# Mutating a two-helix minibinder against a molybdopterin synthase subunit

The starting design was a 66-residue minibinder with both helices laid against its target, the sulfur carrier subunit of molybdopterin synthase from Alphaproteobacteria. All structures and outcomes here are predictions from computer-built interfaces, not measurements.

Target sequence: MMKILYFAWLRTTIGCTEEEITLPDNVTCVKEVLNHLRSKGGVYEQALGEDKVIRVALNQDYVQDDAPVSNNDEFAIFPPVTGG

Starting binder: SPEEEREILDAINEAYSAGYNILSPAFKKAKAEGDEEAIAEVKRLEKILPKFLFFALRILRELAQQ

Predicted complex (target, then binder):
């Protein structure tokens, strides 16, 4: 399972600090994980919408949207202070 | 233990939020004043903050296992 961590105002908007998901077979990169989370709607779309500037770390390293992901990864999502 | 892991993650998250809350108004003020040096410094500090906290997270997790 992938562990997802939410920081700063993302945590308060989503309503949790962490959650665990099993990646669907068609979700293989950072961008696709974000799209999967956004598809849940509600607070996820509010927090992670495409108009929001957010940053991702995989296993404590900064990554780009095309970085591959797997189950057992730690996926940290946080807002940049400066908007990117 | 799961309780220790939760406490560690909560502490790291609170530390990130504190750093964000210090840097965010500093950035907004620097932008409003056109202070290019202050803008650059905030951008530098925002890159450092999560690196420091991930290092702290690793150490705290290791200590919790001992």
């Amino acid at each position: 399972m992938m562990k997802i961590l939410y920081f700063a105002w993302l945590r308060t908007t989503i309503g949790c600090t962490e959650e665990e998901i099993t990646l669907p077979d068609n979700v293989t990169c950072v961008k696709e994980v974000l799209n999967h989370l956004r598809s849940k709607g509600g607070v996820y779309e509010q927090a992670l919408g495409e108009d929001k500037v957010i940053r991702v770390a995989l296993n404590q390293d900064y990554v780009q949207d095309d970085a591959p992901v797997s189950n057992n990864d730690e996926f940290a999502i946080f807002p940049p202070v400066t908007g990117g | 233990s799961p309780e220790e892991e939760r406490e560690i993650l909560d502490a790291i998250n609170e530390a990130y939020s504190a750093g964000y809350n210090i840097l965010s108004p500093a950035f907004k003020k620097a932008k409003a004043e056109g202070d290019e040096e202050a803008i650059a410094e905030v951008k530098r500090l925002e890159k450092i903050l999560p690196k420091f906290l991930f290092f702290a997270l690793r150490i705290l997790r290791e200590l919790a296992q001992q």

Helix 1 ran from the target's Leu5, Phe7 and Arg11 to its Pro79–Thr82 loop. Helix 2 returned from that loop across the target's Tyr62, Phe78 and Gln60. Each trial mutated the baseline, the best binder so far.

## Trial 1: Glu5→Trp, Phe27→His, Leu57→Ile

In helix 1, Glu5 formed a salt bridge with target Lys3, and Phe27 rested on target Thr82. Leu57, in helix 2, grazed target Gln60 and Glu74.

The variant underperformed badly in silico and was dropped. It could not be placed reliably on the target, so no contacts explain the result.

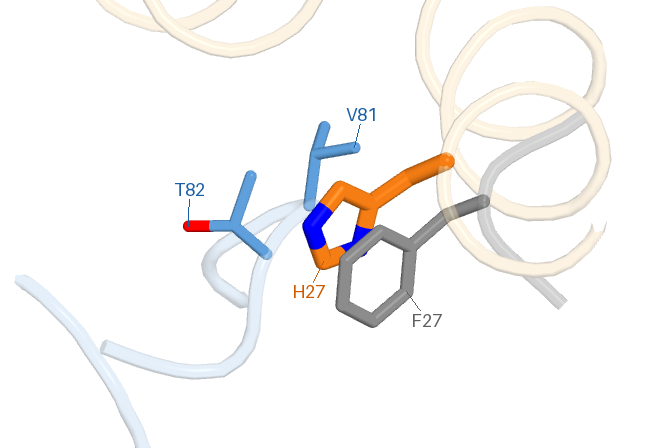
Phe27→His near target Val81 and Thr82, with the old side chain gray, the new one orange and target residues blue. Each close-up shows one of several predicted models, with close polar atoms joined by dashes; some don't hold up in repeat predictions, and the text doesn't count them.

## Trial 2: Pro50→Ile, Phe54→Leu

Both sites lay in helix 2. Pro50 touched target Tyr62 and Phe78, while Phe54 covered target Ala57, Gln60, Ala76 and Phe78.

This pair outperformed the baseline by a wide margin in silico and was kept. Ile50 retained proline's partners, Leu54 settled against target Gln60 and Asp61, and binder Leu53 gained target Phe7 and Phe78. Proline lacks the backbone NH that helices use for hydrogen bonding, so its removal may have steadied helix 2. The smaller leucine may also have let the helix sit differently.

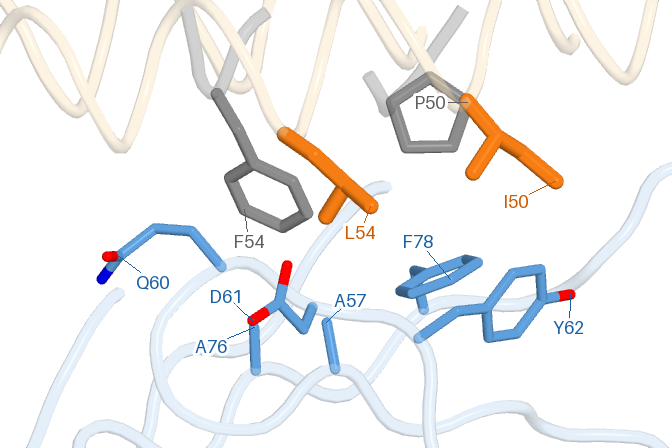
Phe54→Leu and Pro50→Ile beside target Gln60, Asp61, Tyr62 and Phe78.

## Trial 3: Arg6→Tyr, Glu14→Met, Tyr16→Trp

Along helix 1, Arg6 had no lasting contact and Glu14 brushed target Arg11. Tyr16 lay on target Ala8 and Phe78, hydrogen-bonding to the backbone of target Pro79.

In silico the variant underperformed, and it was discarded. Tyr6 and Met14 made little or no contact. Trp16 spread onto target Phe7 but lost the hydrogen bond, and bonds from binder Asp10, Asn13 and Glu46 also went. Extra packing perhaps failed to repay those polar losses.

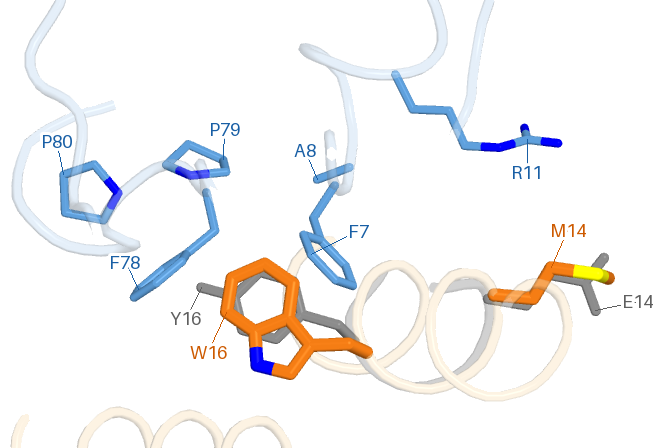
Tyr16→Trp and Glu14→Met with target Phe7, Ala8, Arg11, Phe78 and Pro79.

## Trial 4: Ser24→Arg, Phe27→Tyr, Lys51→Ala

Ser24 only skimmed target Val81, Phe27 leaned on target Thr82, and Lys51 no longer had a steady partner.

The combination outperformed the baseline in silico and replaced it. Arg24 hydrogen-bonded to the backbone of target Val81 and Gly83, Tyr27 bonded to that of target Thr82, and Ala51 stayed clear. Loops often leave backbone groups exposed, and reaching them with long polar side chains plausibly helped.

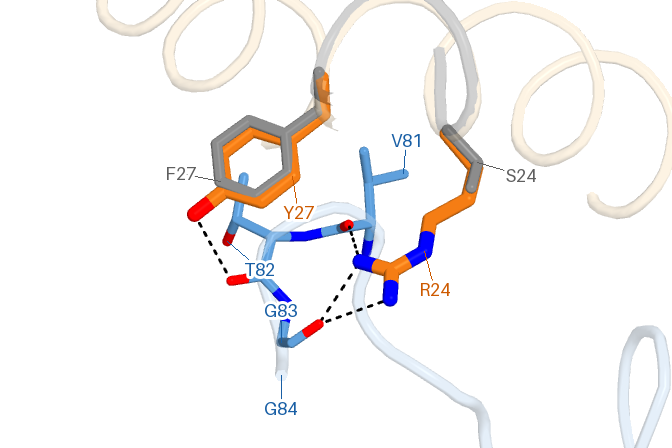
Ser24→Arg and Phe27→Tyr along target Val81, Thr82, Gly83 and Gly84.

## Trial 5: Asn13→Leu, Arg58→Thr

Asn13 hydrogen-bonded to the backbone of target Tyr6 and Ala8 while touching target Phe7 and Arg11. Arg58 lay against target Gln60 and paired with target Asp61.

The variant was rejected after underperforming heavily in silico. Leu13 still packed, but its side chain cannot hydrogen-bond, and Thr58 lost the salt bridge. Covering polar backbone with hydrocarbon is a likely cost, though neither mutation was tested alone.

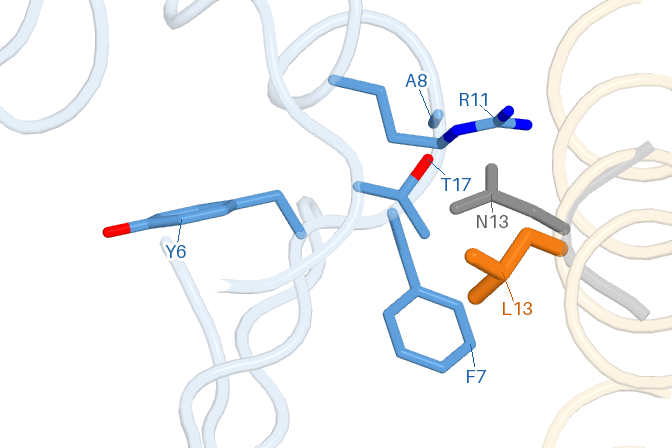
Asn13→Leu among target Tyr6, Phe7, Ala8, Arg11 and Thr17.

## Trial 6: Leu53→Phe, Leu57→Val

Leu53 sat on target Phe7 and Phe78, and Leu57, a turn further on, met target Leu5 and Phe7.

The result was level in silico, so the baseline stayed. Phe53 kept the same partners, while Val57 touched target Gln60 instead. The target's aromatic patch apparently accepted either large hydrophobic residue at binder position 53.

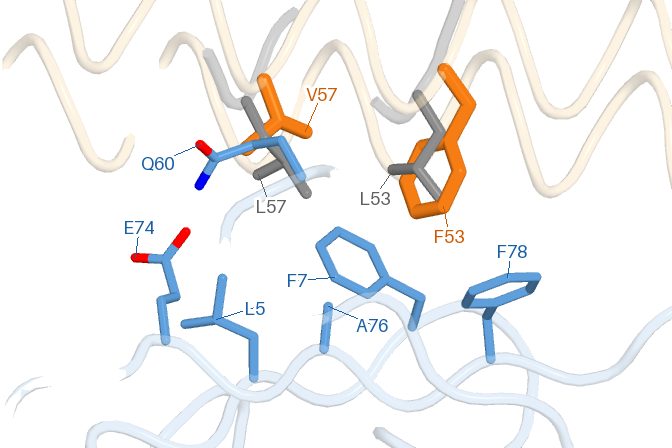
Leu57→Val and Leu53→Phe facing target Leu5, Phe7, Gln60 and Phe78.

## Trial 7: Glu46→Arg, Arg58→Phe

Glu46, in helix 2, hydrogen-bonded to the backbone of target Val81 and Thr82 and to that threonine's side chain. Arg58 still engaged target Gln60 and Asp61.

Little changed in silico, and neither mutation was kept. Arg46 packed along target Pro80–Thr82 without hydrogen bonds, and Phe58 retained only target Gln60. The lost polar contacts were evidently dispensable or offset by packing.

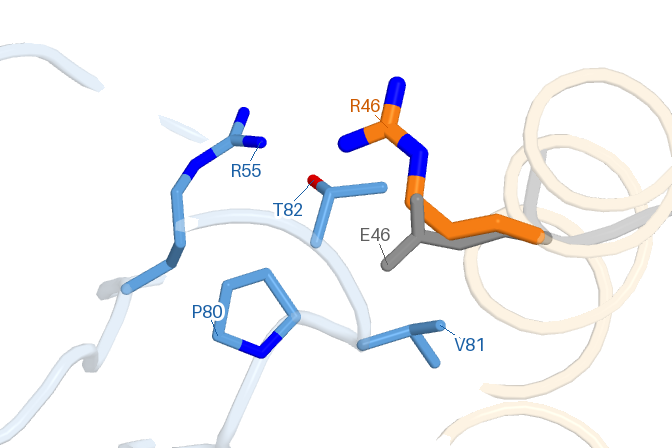
Glu46→Arg near target Arg55, Pro80, Val81 and Thr82.

## Trial 8: Glu4→Arg, Asn13→Asp, Lys29→Arg

Glu4 and Lys29 made no persistent target contact. Asn13 remained bonded to the backbone of target Tyr6 and Ala8, beside target Arg11.

These mutations outperformed the baseline in silico and were carried forward. Asp13 kept the bond to target Ala8 and added a salt bridge with target Arg11, while neither new arginine engaged the target. Aspartate offers asparagine's shape with a complementary charge, making it the likeliest contributor.

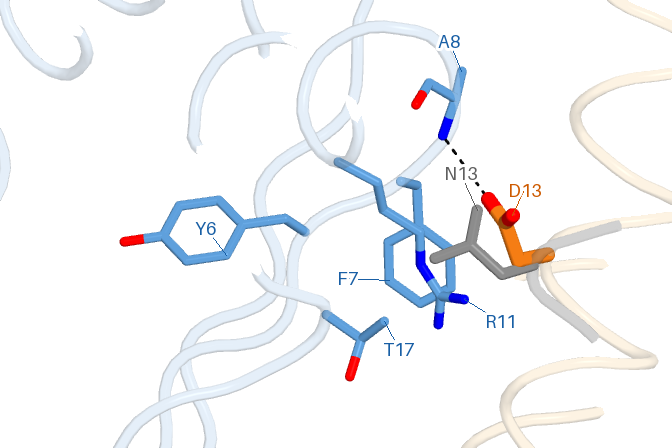
Asn13→Asp beside target Tyr6, Phe7, Ala8 and Arg11.

## Trial 9: Ala15→Gly, Ala38→Gly

Neither alanine, one in each helix, had a regular partner on the target.

The variant matched the baseline in silico and was set aside. The glycines made no contacts either. Glycine tends to weaken helices, but no clear cost appeared.

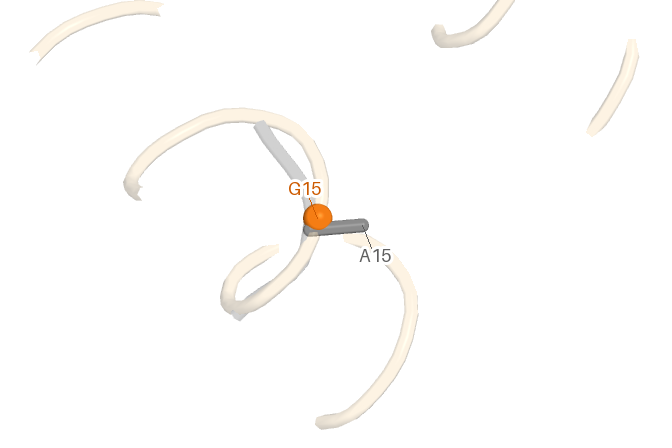
Ala15→Gly, with no target residue close enough to draw.

## Trial 10: Ala15→Gly, Ile48→Pro, Gln65→Ser

Like Ala15, the helix 2 residues Ile48 and Gln65 lay outside the interface.

In silico this was a tie, and the baseline stood. The replacements also stayed off the target. Proline can disrupt a helix, so this predicted tolerance is weak evidence that the real fold would be unharmed.

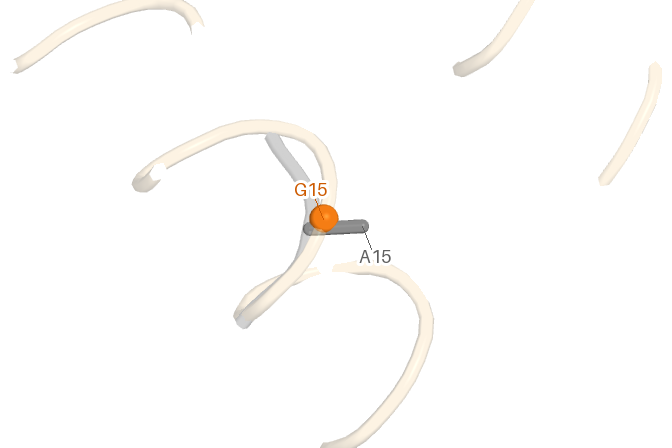
Ala15→Gly, too distant from the target for any of its residues to appear.

## Trial 11: Asp10→Thr, Ser17→Leu, Arg58→Glu

Asp10 now formed a salt bridge with target Arg11, and Arg58 formed one with target Asp61. Ser17 lightly touched target Ala8.

The set underperformed in silico and was not kept. Leu17 packed on target Ala8, but both salt bridges vanished. Since Phe58 had been tolerated without its bridge, losing Asp10 or placing Glu58 near the target's acidic Asp61 seems a likelier cause.

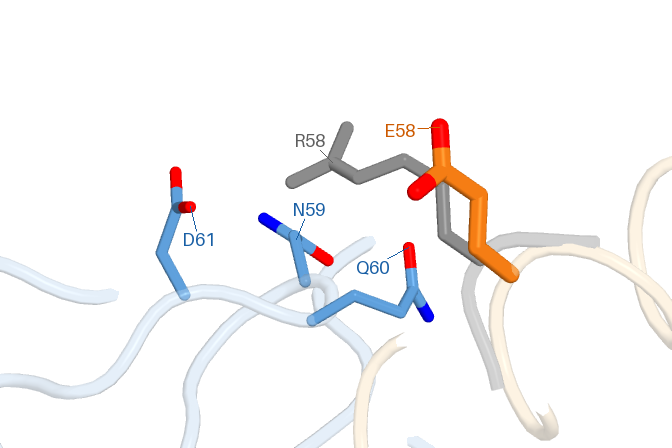
Arg58→Glu next to target Asn59, Gln60 and Asp61.

## Trial 12: Tyr27→His, Lys31→Leu, Arg61→Tyr

Tyr27 touched target Val81 and Thr82, bonding to the latter's backbone, and Lys31 grazed target Gly84. Arg61 paired with target Glu74 but sat close to the target's positive Lys3.

Together they outperformed the baseline in silico and were adopted. His27 kept only its packing on target Thr82, Leu31 had no steady contact, and Tyr61 lay on target Gln60. Relief of charge repulsion may have outweighed the lost bonds. His27 had also appeared in trial 1, suggesting that its companions or that earlier background caused the setback.

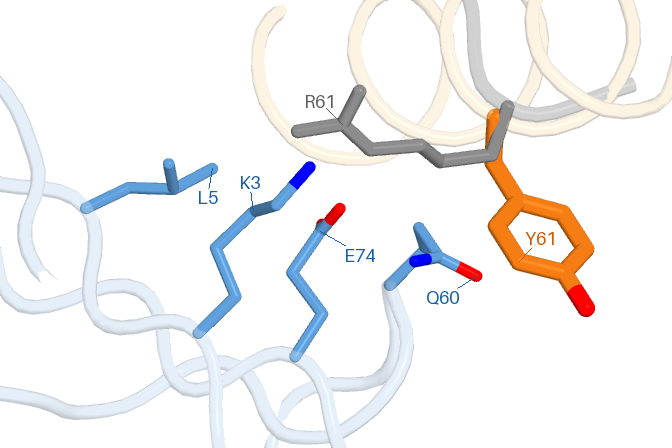
Arg61→Tyr amid target Lys3, Leu5, Gln60 and Glu74.

## Trial 13: Ser17→Phe, Leu23→Trp, Arg58→Gln

Ser17 was at the edge of target Ala8, Leu23 rested on target Val81, and Arg58 touched target Gln60.

The variant underperformed severely in silico and was abandoned. No dependable binding arrangement emerged. Two bulky rings may have crowded helix 1 against the target, but there were no contacts to check this against.

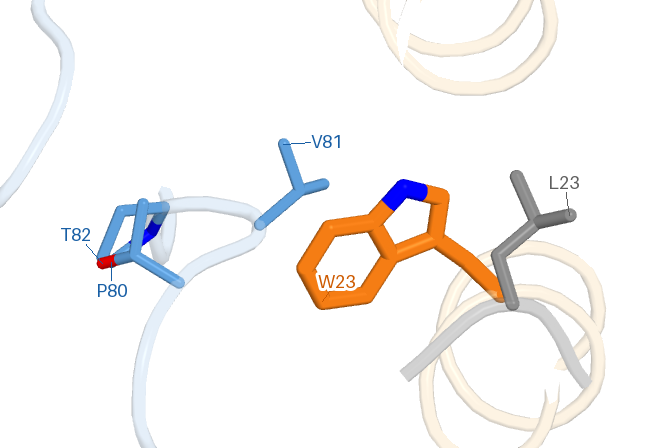
Leu23→Trp by target Pro80, Val81 and Thr82.

## Trial 14: Asp10→Glu, Leu23→Ile, Leu53→Val

Asp10 paired with target Arg11, Leu23 met target Val81, and Leu53 spanned target Phe7 and Phe78.

Though chemically conservative, the mutations underperformed sharply in silico and were discarded. Glu10 lost the salt bridge despite keeping its charge. Ile23 still touched target Val81, but Val53 fell short of target Phe7, and binder Ile50 lost target Phe78. Side-chain length probably mattered at positions 10 and 53.

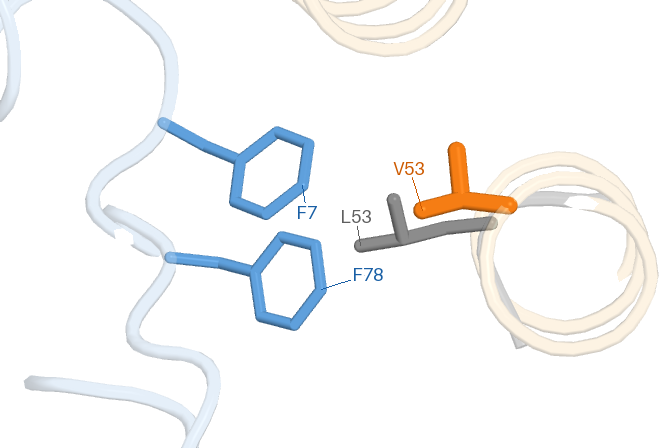
Leu53→Val opposite target Phe7 and Phe78.

## Trial 15: His27→Phe, Ile50→Glu, Leu54→Ile

His27 lay on target Thr82, Ile50 on target Tyr62 and Phe78, and Leu54 on target Asp61 and Tyr62.

The variant kept pace with the baseline in silico without replacing it. Phe27 held the same contact, and Ile54 added target Ala57 and Gln60. Glu50 gave up target Tyr62 but formed a salt bridge with target Arg55, as did binder Glu46. Charge pairing may have made up for lost hydrophobic packing.

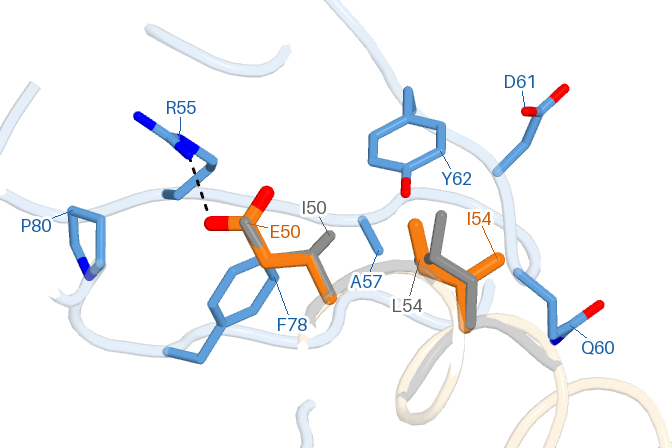
Leu54→Ile and Ile50→Glu with target Arg55, Ala57, Gln60, Tyr62 and Phe78.

## Trial 16: His27→Ile, Glu46→Gln, Leu53→Lys

His27 touched target Thr82, Glu46 hydrogen-bonded to target Val81 and Thr82, and Leu53 covered target Phe7 and Phe78.

In silico the variant underperformed drastically, and the baseline remained. Its position on the target was too uncertain to read contacts. Burying a lysine charge against the aromatic patch is a plausible cause, especially as position 46 had tolerated arginine.

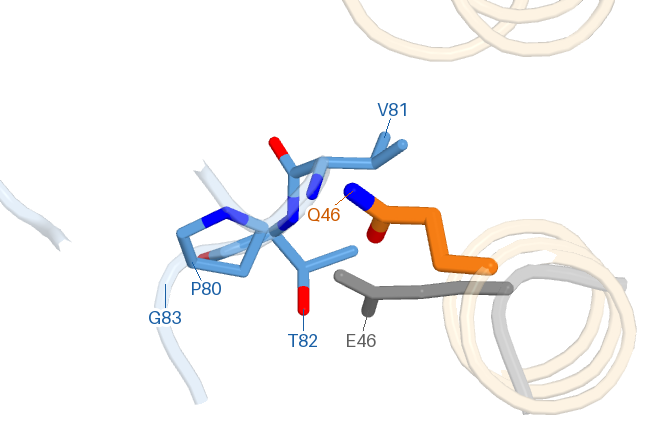
Glu46→Gln, laid onto the earlier design's pose, near target Pro80, Val81, Thr82 and Gly83.

## The final design

The best binder came from trial 12, had a confidently predicted interface, and far outperformed the start in silico. It carried Glu4→Arg, Asn13→Asp, Ser24→Arg, Phe27→His, Lys29→Arg, Lys31→Leu, Pro50→Ile, Lys51→Ala, Phe54→Leu and Arg61→Tyr.

Final binder: SPEREREILDAIDEAYSAGYNILRPAHKRALAEGDEEAIAEVKRLEKILIAFLLFALRILYELAQQ

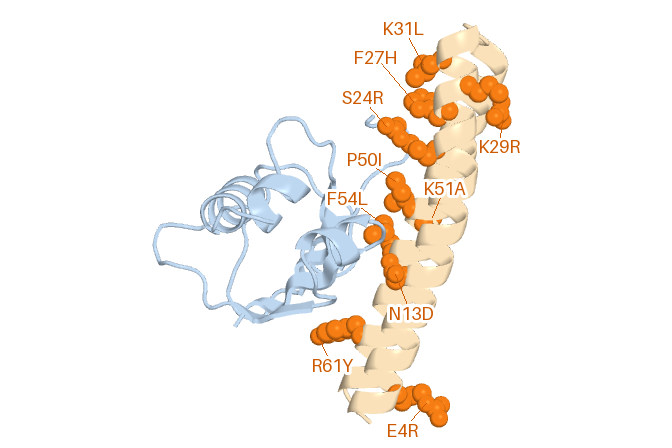
The whole final complex, with the target pale blue, the binder pale orange and side chains that differ from the start as orange spheres.

## What this target wants from a binder

Although mutations always came in groups, the predictions favor a consistent pattern. The target's Phe7 and Phe78 want hydrophobic cover, with leucine or phenylalanine at binder position 53, supported by binder Leu9 and Leu57. Target Arg11 favors aspartates at binder positions 10 and 13, the latter also bonding to the target's backbone.

Along the target's Pro79–Thr82 loop, the predictions favor hydrogen bonds from binder Tyr16, Tyr20 and Arg24, with packing from binder Leu23 and a ring at position 27. Binder Glu46 also bonds there, though it appeared replaceable. Further along helix 2, isoleucine or glutamate suited position 50, leucine or isoleucine suited 54, and neutral tyrosine suited 61.

The predictions argue against a short or charged residue at binder position 53, a hydrophobic one at 13, replacing Asp10, and added bulk at 16, 17 or 23.